Designing a minibinder against cyclic pyranopterin monophosphate synthase

This site on cyclic pyranopterin monophosphate synthase mixes nonpolar side chains with charged ones, across helices, strands and a loop. Covering the nonpolar groups is favorable, but stripping water from a polar group is costly unless the binder supplies a new partner. The problem is to fit both kinds of surface with a single 74-residue fold. All effects on binding described here, like the structures themselves, are computed by a prediction model rather than measured in a laboratory.

Target sequence: MTPAKTLTHLDPDGRPAMVDVSAKPATARRALAECRVRFPADVAAQLRRSGLRSAKGGIVDTAVIAGTMAVKRTHELIPFCHPLPIDAVRIAIDWHSERELRIECVVATTHRTGVEMEALTGATVAALTVYDMCKALSHAIVIGPAKLVGKRGGKRDVGKVD

Starting binder: MRPRTPDEDIDFAELIRLFLRYAADNDDDDSYVLLRPYEEDGNNYFVIARFRKDEDGDEILIAELGAVRIRDDS

A model of the two together, with the target as the first chain:
Amino acid sequence: MTPAKTLTHLDPDGRPAMVDVSAKPATARRALAECRVRFPADVAAQLRRSGLRSAKGGIVDTAVIAGTMAVKRTHELIPFCHPLPIDAVRIAIDWHSERELRIECVVATTHRTGVEMEALTGATVAALTVYDMCKALSHAIVIGPAKLVGKRGGKRDVGKVD
Amino acid sequence: MRPRTPDEDIDFAELIRLFLRYAADNDDDDSYVLLRPYEEDGNNYFVIARFRKDEDGDEILIAELGAVRIRDDS
């Protein structure tokens, strides 16, 4: 016999609430997110020639550090996110096209809830850091879209991981 | 995209939350959210807005969701 159905995303009065995960075992969980940064063609060419360096220093290293810090502080920004122990963060920044960077953020934890918001936060803050380091070159830098590419280890996987 | 008025501004944390919410909840293959720089009278803004592509690949504004003034240079 199936136990009585419980609506785990609502409180007893039917209002939205943090999901109660106290009965769940801690499991390995990871998420992959990406965010794009699009430059004017002349700015992209300049950045490609410099190897993503600016007068402020190495853009990639600075963005990776900022994104990594933001992953760990995601619960301070996003309502209903549990504070999570973070086991790993990997941020990669590469040209996707002549004018567009792709920033990928992988986050891993061993816990009772997933890390999709952490991965999205890391990718987005890294993208904003790229913008900040490049804004003297142009005001026409566009951030986005961002998306969740995949996740594993929760109740079900979302999207494609590969 | 046309200029925003100041009474449509949101704070930076809310702009990031909107951006992340749309990224997390994106079930619509035809639309997406961008953060676009915008300048008016020497002031810089980020505008968060929803777009789609038409059949020719041009970005079409669907809705402006908010803006934040960027003041780090002042």
């Amino acid at each position: 016999m199936t136990p009585a159905k419980t609506l785990t995303h609502l409180d007893p009065d039917g209002r939205p609430a943090m999901v109660d995960v106290s009965a769940k075992p801690a499991t390995a969980r990871r998420a992959l997110a990406e965010c794009r940064v699009r430059f004017p063609a002349d700015v992209a060419a300049q950045l490609r020639r410099s190897g993503l360096r600016s007068a402020k220093g190495g853009i990639v290293d600075t963005a990776v550090i900022a994104g990594t810090m933001a992953v760990k502080r995601t619960h301070e920004l996003i309502p209903f996110c549990h504070p999570l122990p973070i086991d790993a963060v990997r941020i990669a920044i590469d040209w996707h096209s002549e004018r567009e960077l792709r920033i990928e953020c992988v986050v891993a934890t061993t816990h009772r809830t997933g890390v999709e918001m952490e991965a999205l936060t890391g990718a987005t803050v890294a993208a904003l850091t790229v913008y900040d380091m490049c804004k003297a070159l142009s005001h026409a830098i566009v951030i986005g879209p961002a998306k969740l590419v995949g996740k594993r280890g929760g109740k079900r996987d979302v999207g494609k991981v590969d | 995209m046309r200029p925003r008025t100041p009474d449509e501004d949101i704070d930076f944390a809310e702009l990031i939350r909107l951006f992340l919410r749309y990224a997390a909840d994106n079930d619509d293959d035809d639309s997406y959210v961008l953060l676009r720089p915008y300048e008016e009278d020497g002031n810089n803004y980020f505008v968060i807005a929803r777009f789609r592509k038409d059949e020719d690949g041009d970005e079409i504004l669907i809705a402006e969701l908010g803006a934040v003034r960027i003041r780090d240079d002042s």

In the starting design, the binder's first helix lays F12, I16, F19, L20 and A23 across a target surface that includes L120, T124, L128 and A146. The binder's first strand runs beside target V142 through P145, with backbone hydrogen bonding between binder L35 and target I143. Each trial makes its substitutions in the best design so far, initially this one, and is judged against it.

Trial 1. I16E+R17S greatly reduces predicted binding. In the starting design, binder I16 rests on target L128, while binder R17 lies against target P79 and hydrogen bonds to the backbone of L77. The variant cannot be placed reliably, so its contacts are unknown. A carboxylate beside a leucine could be costly, as could losing the arginine's reach.

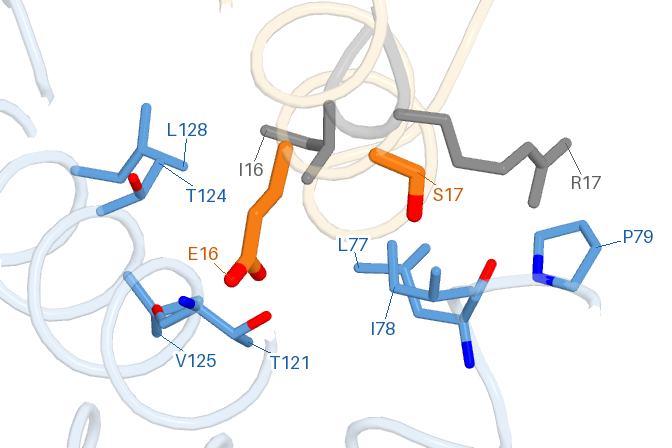
I16E+R17S overlaid on the earlier pose near target L77, P79 and L128, with old side chains in gray, new ones in orange and target residues in blue. Here and below, any dashes link polar atoms that lie close in one sampled model; the description keeps to bonds found in a majority of the models.

Trial 2. With N44H+I70F, predicted binding is essentially unchanged. Binder H44 stays against target H139 but lacks the asparagine's hydrogen bond, and binder F70 only grazes target Y131, where isoleucine sat snugly. Neither original interaction appears essential, and the starting design stays in place.

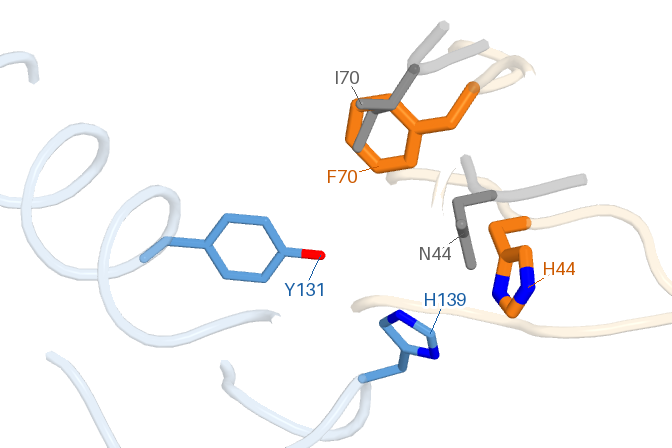
N44H+I70F with target Y131 and H139.

Trial 3. A13M+N44T leaves predicted affinity about where it was. The longer binder M13 settles against target L77, which alanine hardly reached, while binder T44 gives up the hydrogen bond and most of the contact with target H139. A gain and a loss may cancel, or both may be minor. Neither substitution is kept.

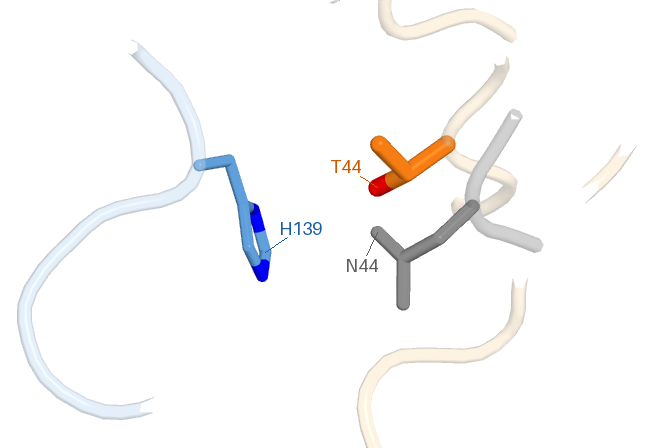
N44T beside target H139.

Trial 4. Predicted affinity decreases sharply with A24P+L34T. Binder A24 originally brushes target M117 and L120, and binder L34 covers target V142, G144 and P145. No dependable binding geometry emerges for the variant. Proline lacks the amide hydrogen used in helical hydrogen bonding, and threonine offers less nonpolar surface than leucine, so either could be responsible.

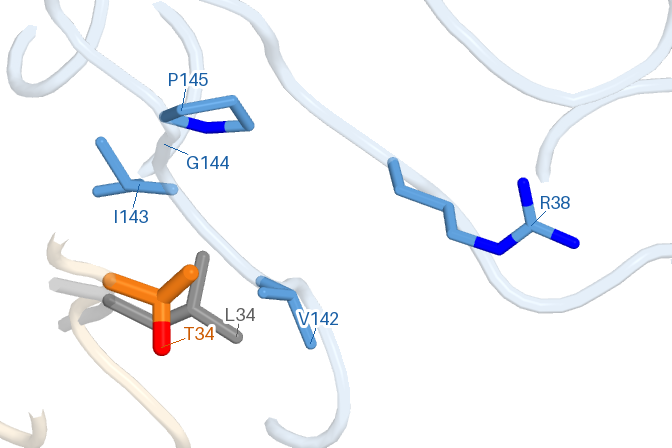
L34T beside target R38 and the stretch from V142 to P145.

Trial 5. F12K+I16A makes no real difference to predicted binding and is not adopted. Binder K12 still lies on target L128 and adds a salt bridge to D132, as suits a hydrocarbon chain with a charged tip. Binder A16 meets target T124 instead of L128. Binder L15 now reaches target L128 and binder R17 reaches target I78, although binder F19 leaves target C35. The helix seems able to redistribute its contacts around a smaller residue 16.

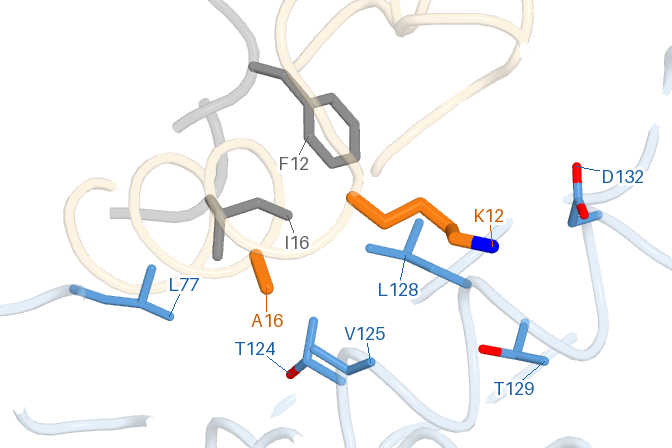
F12K+I16A with target T124, L128 and D132.

Trial 6. After L35M+F46E, predicted binding is greatly reduced. Binder M35 keeps the backbone pairing with target I143 and also reaches L128. Binder E46 hydrogen bonds to target Y131 but loses the phenylalanine's contact with I143. Binder F19 and P37 also lose target C35 and I141, respectively. Putting a charge in place of a nonpolar ring plausibly costs more than the hydrogen bond repays, though the methionine may contribute.

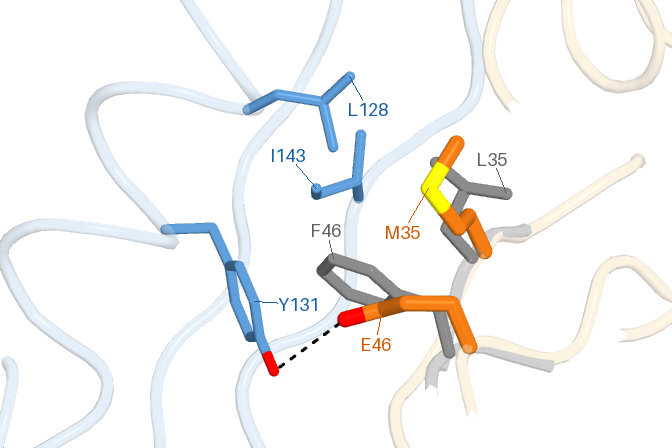
L35M+F46E with target L128, Y131 and I143.

Trial 7. I16F+L34D brings a large decrease in predicted affinity. The variant's position on the target is too uncertain to read contacts from. Phenylalanine adds bulk where binder I16 met target L128, and aspartate brings charge where binder L34 covered target V142 through P145. Crowding and poor solvation are both possible causes.

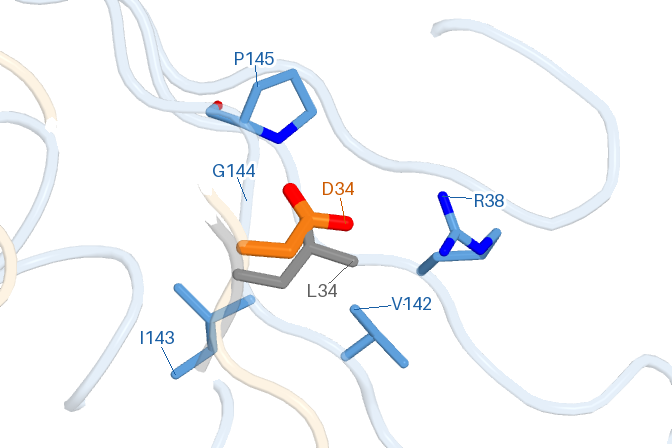
L34D near target R38, V142 and P145.

Trial 8. Predicted binding is much reduced by R17W+P37H. Binder P37 had nestled against the target from H139 to V142, and binder R17 had hydrogen bonded to the target's L77 backbone. The model finds no convincing arrangement afterward. Histidine may fit poorly in the place of proline's compact ring, and tryptophan cannot easily mimic a flexible arginine.

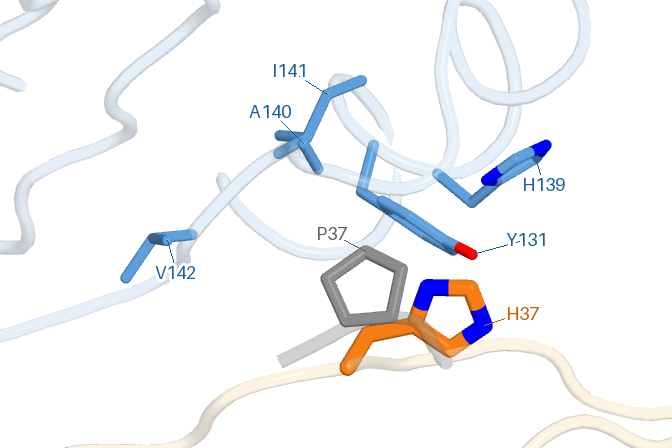
P37H with target Y131 and H139 through V142.

Trial 9. With P37M+F46V, predicted affinity decreases steeply. Binder M37 lies against target Y131, abandoning the proline's contacts from H139 to V142. Binder V46 loses target I143 and only skims Y131. Both new side chains are nonpolar, which suggests that shape and reach matter here as well as hydrophobicity.

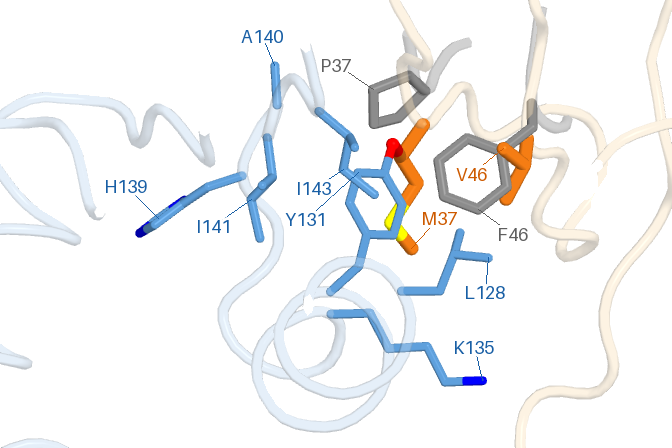
P37M+F46V with target Y131, H139, I141 and I143.

Trial 10. V33T+L35Y reduces predicted binding by a wide margin. Binder V33 had only marginal contact with target G144 and P145, whereas binder L35 both paired with and leaned on target I143. The variant has no trustworthy placement. A bulky tyrosine disturbing the strand pairing is one explanation, but the threonine's effect cannot be separated from it.

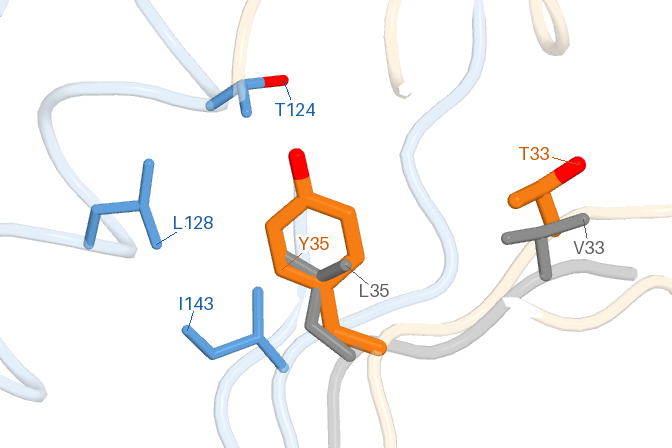
V33T+L35Y with target T124, L128 and I143.

Trial 11. For L34W+P37Y, predicted affinity decreases greatly. Large aromatic rings replace the binder residues that together followed the target from H139 to P145, and the resulting complex is too uncertain to interpret. This stretch may leave little room for bigger side chains.

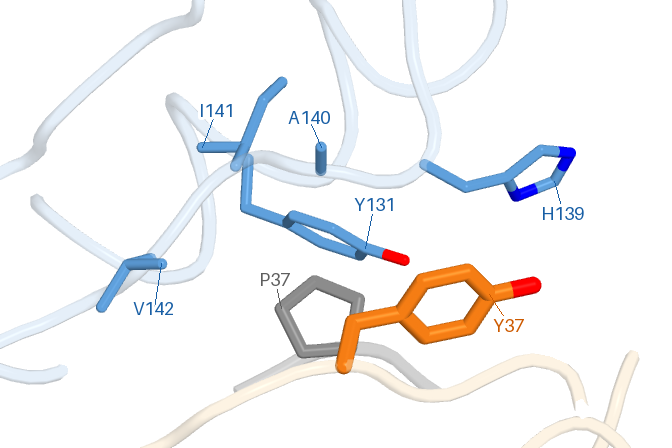
P37Y overlaid on the earlier pose, with target Y131 and H139 through V142.

Trial 12. A23I+V33L reduces predicted binding, clearly but less severely. Binder I23 touches target L120 and A146 just as alanine did, and binder L33 remains peripheral, brushing target G144 through A146. Binder F19 loses target C35, but that also happened without penalty in trial 5. The contacts do not explain the decline.

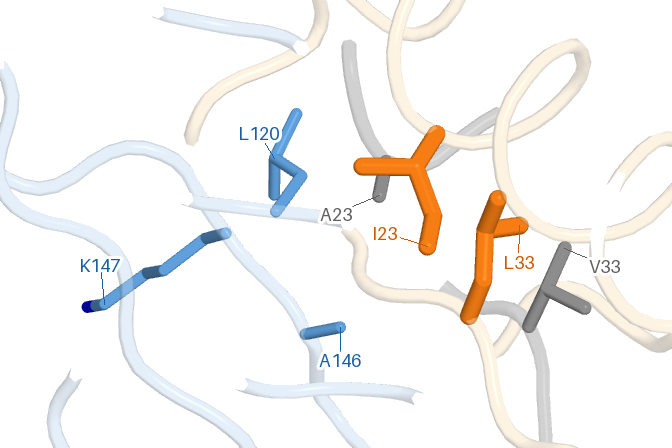
A23I+V33L with target L120, A146 and K147.

Trial 13. Predicted binding is about the same with F12Y+V33F. Binder Y12 leaves target L128 for faint contact with Y131 and K135, and binder F19 again loses target C35. Binder F33, like valine, scarcely meets target G144 and P145, so its ring seems to add little. The starting design is still the best design so far.

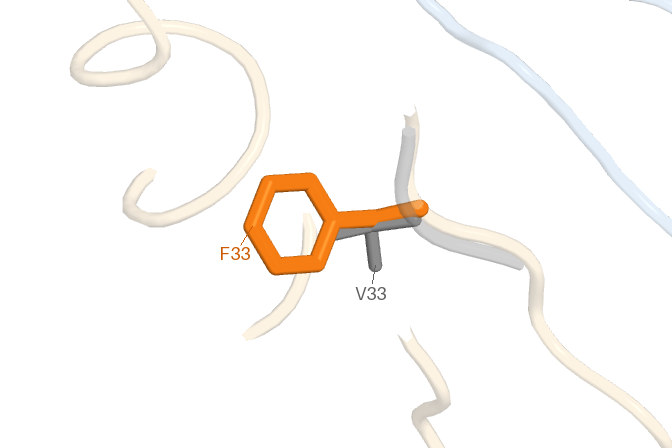
V33F, with no target residue close enough to be drawn.

Trial 14. With I16A+A24M, predicted binding is improved. Binder M24 makes firm contact with target L120, which alanine only brushed. Binder A16 again trades target L128 for T124, while binder L15 takes up L128 and binder F12 gains target Y131 and D132. Binder F19 and L20 lose target C35 and T124, respectively. The small alanine may let the helix reseat while methionine covers more nonpolar surface, but neither is tested alone. Both are carried forward in the new best design so far.

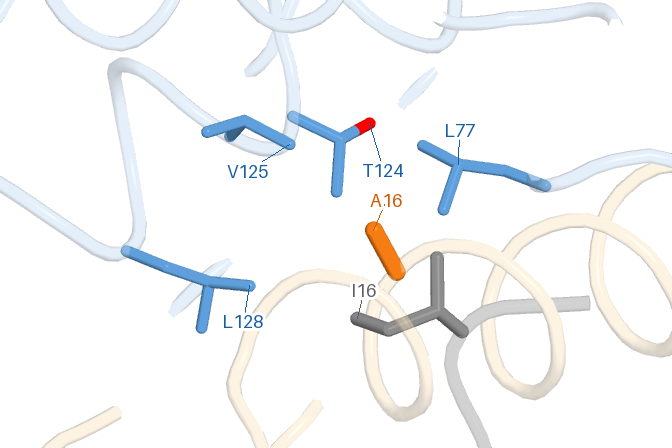
I16A with target L77, T124, V125 and L128.

Trial 15. F19H+D25F causes a large decrease in predicted affinity. Binder H19 contacts target I143 instead of the phenylalanine's partners, T124 and A146. Binder residue 25, in a loop, has no lasting target contact in either form. Binder L20, M24 and R36 lose target M117, L120 and V142, respectively. A more polar ring at 19 may unsettle the helix, though an indirect effect of F25 is possible.

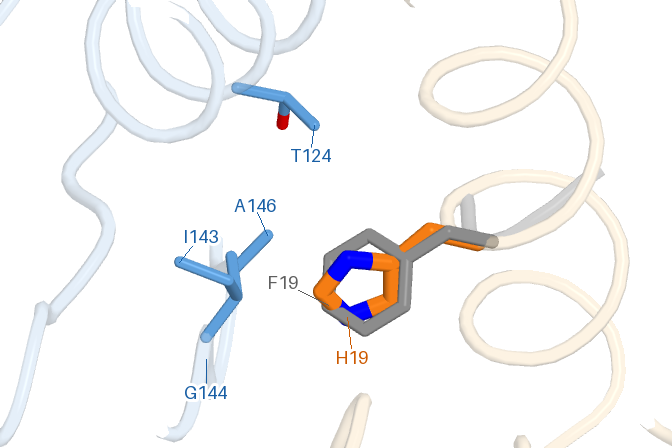
F19H with target T124, I143, G144 and A146.

Trial 16. Predicted binding is strongly reduced with A13V+L20F. Binder V13 loses the contact that alanine makes with target L77 in the best design so far, and merely grazes A70, R73 and V125. Binder F20 keeps the leucine's partners, target M117 and L120. These changes hardly account for so large a loss, although valine is a poor helix former and a rigid ring may fit less well than leucine.

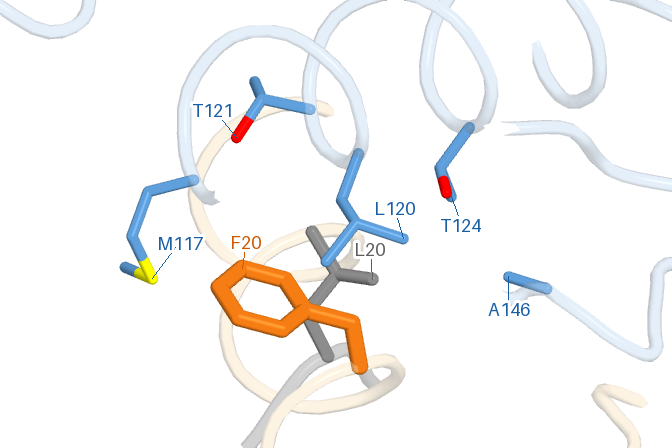
L20F with target M117, L120, T121 and T124.

Trial 17. L34F+E59P greatly decreases predicted affinity. Binder F34 covers target V142, G144 and P145 as leucine did. Binder P59 cannot form the glutamate's salt bridge with target R38, and binder F46 loses its contact with target L128. The missing charge pair and a proline within the binder's third strand are likely liabilities, but the larger residue 34 may also matter.

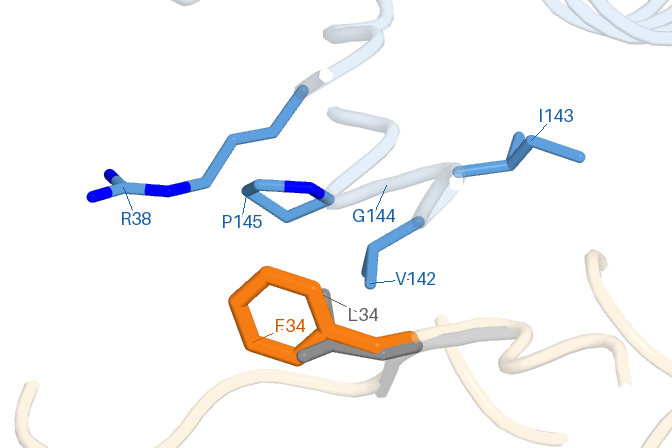
L34F with target R38 and V142 through P145.

Trial 18. With A16L+L35S, predicted binding is heavily reduced. Binder L16 still meets target T124. Binder S35 stays against target I143 but loses the backbone pairing, hydrogen bonding instead to the backbone of target I141. The binder shifts: its A23 gains target A146 and its M24 gains target E116 and M117, while its F12 loses target Y131 and D132 and its L15 loses target L128. The new contacts apparently cannot make up for the disrupted pairing and displaced helix.

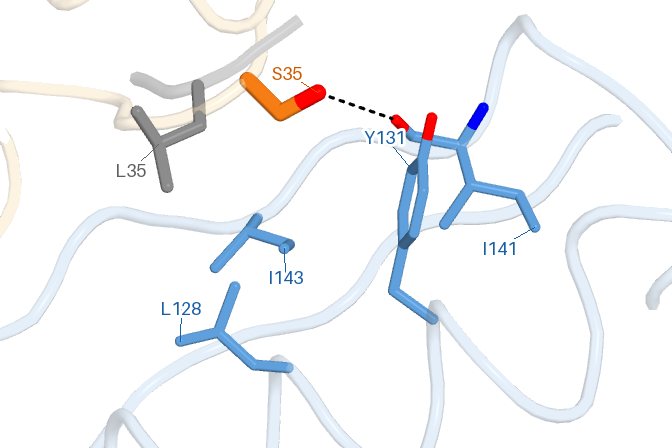
L35S with target L128, Y131, I141 and I143.

Trial 19. Predicted affinity increases with A13M+F46L. Binder M13 extends beyond target L77 to A70, R73 and T121, as a flexible nonpolar chain can. Binder L46 gives up target L128 but retains Y131 and I143, unlike the earlier glutamate and valine, which lost I143. Binder R71 gains a backbone hydrogen bond with target K135, while binder F12 and P37 lose target Y131. A13M brought no net gain in trial 3, so the benefit may depend on the reseated helix, on L46 or on the different accompanying substitution. Both changes are kept.

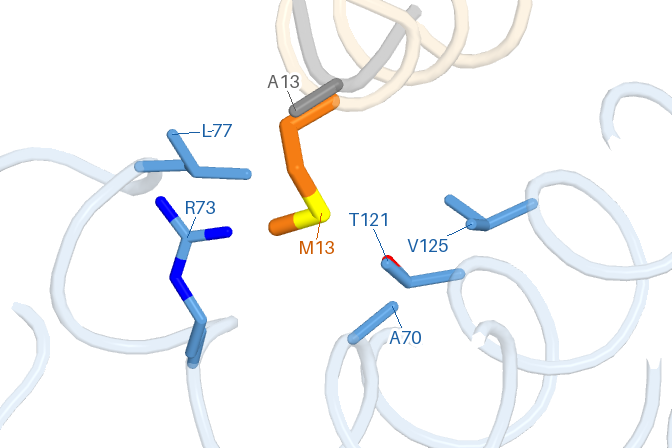
A13M with target A70, R73, L77, T121 and V125.

The best design overall is that of trial 19, carrying A13M+I16A+A24M+F46L. Its predicted binding is improved over the starting design, and its interface is modelled with confidence.

Final binder: MRPRTPDEDIDFMELARLFLRYAMDNDDDDSYVLLRPYEEDGNNYLVIARFRKDEDGDEILIAELGAVRIRDDS

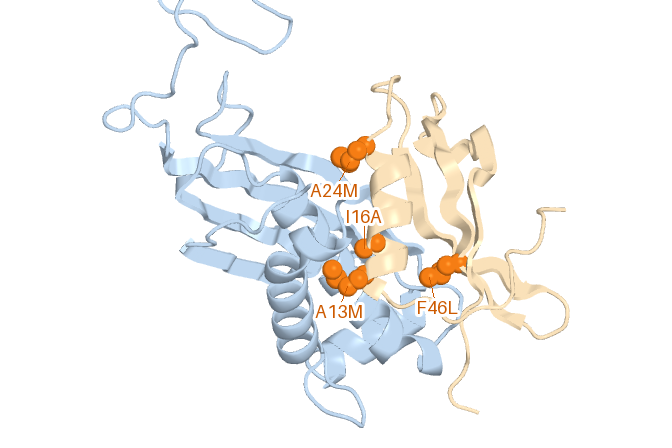
The whole final complex, with the target in pale blue, the binder in pale orange and side chains that differ from the start as orange spheres.

For this target, the predictions favor a nonpolar binder helix alongside a paired strand, although substitutions made in pairs leave each position's role an inference. On the helix, they favor flexible methionines at 13, near target L77 and T121, and at 24, against target L120. Between these sit a small A16 by target T124, F19 over T124 and A146, and L20 on M117 and L120. Binder L15 and F12 cover target L128, and binder R17 rests on target L77.

Along the strands, the predictions favor binder L34 over target V142 through P145, binder L35 paired with target I143, and compact binder P37 against target H139 through V142. Binder position 46 appears to need a nonpolar side chain long enough to reach both target Y131 and I143, and binder E59 supplies a counter-charge for target R38. Binder positions 12, 33, 44 and 70 seem more forgiving.

The predictions argue against charged or polar replacements at binder positions 16, 19, 34, 35 and 46, larger aromatic rings at 16, 20, 34, 35 and 37, and new prolines in the helix or strands. They also give little reason to trade a well-fitted nonpolar contact for an extra hydrogen bond.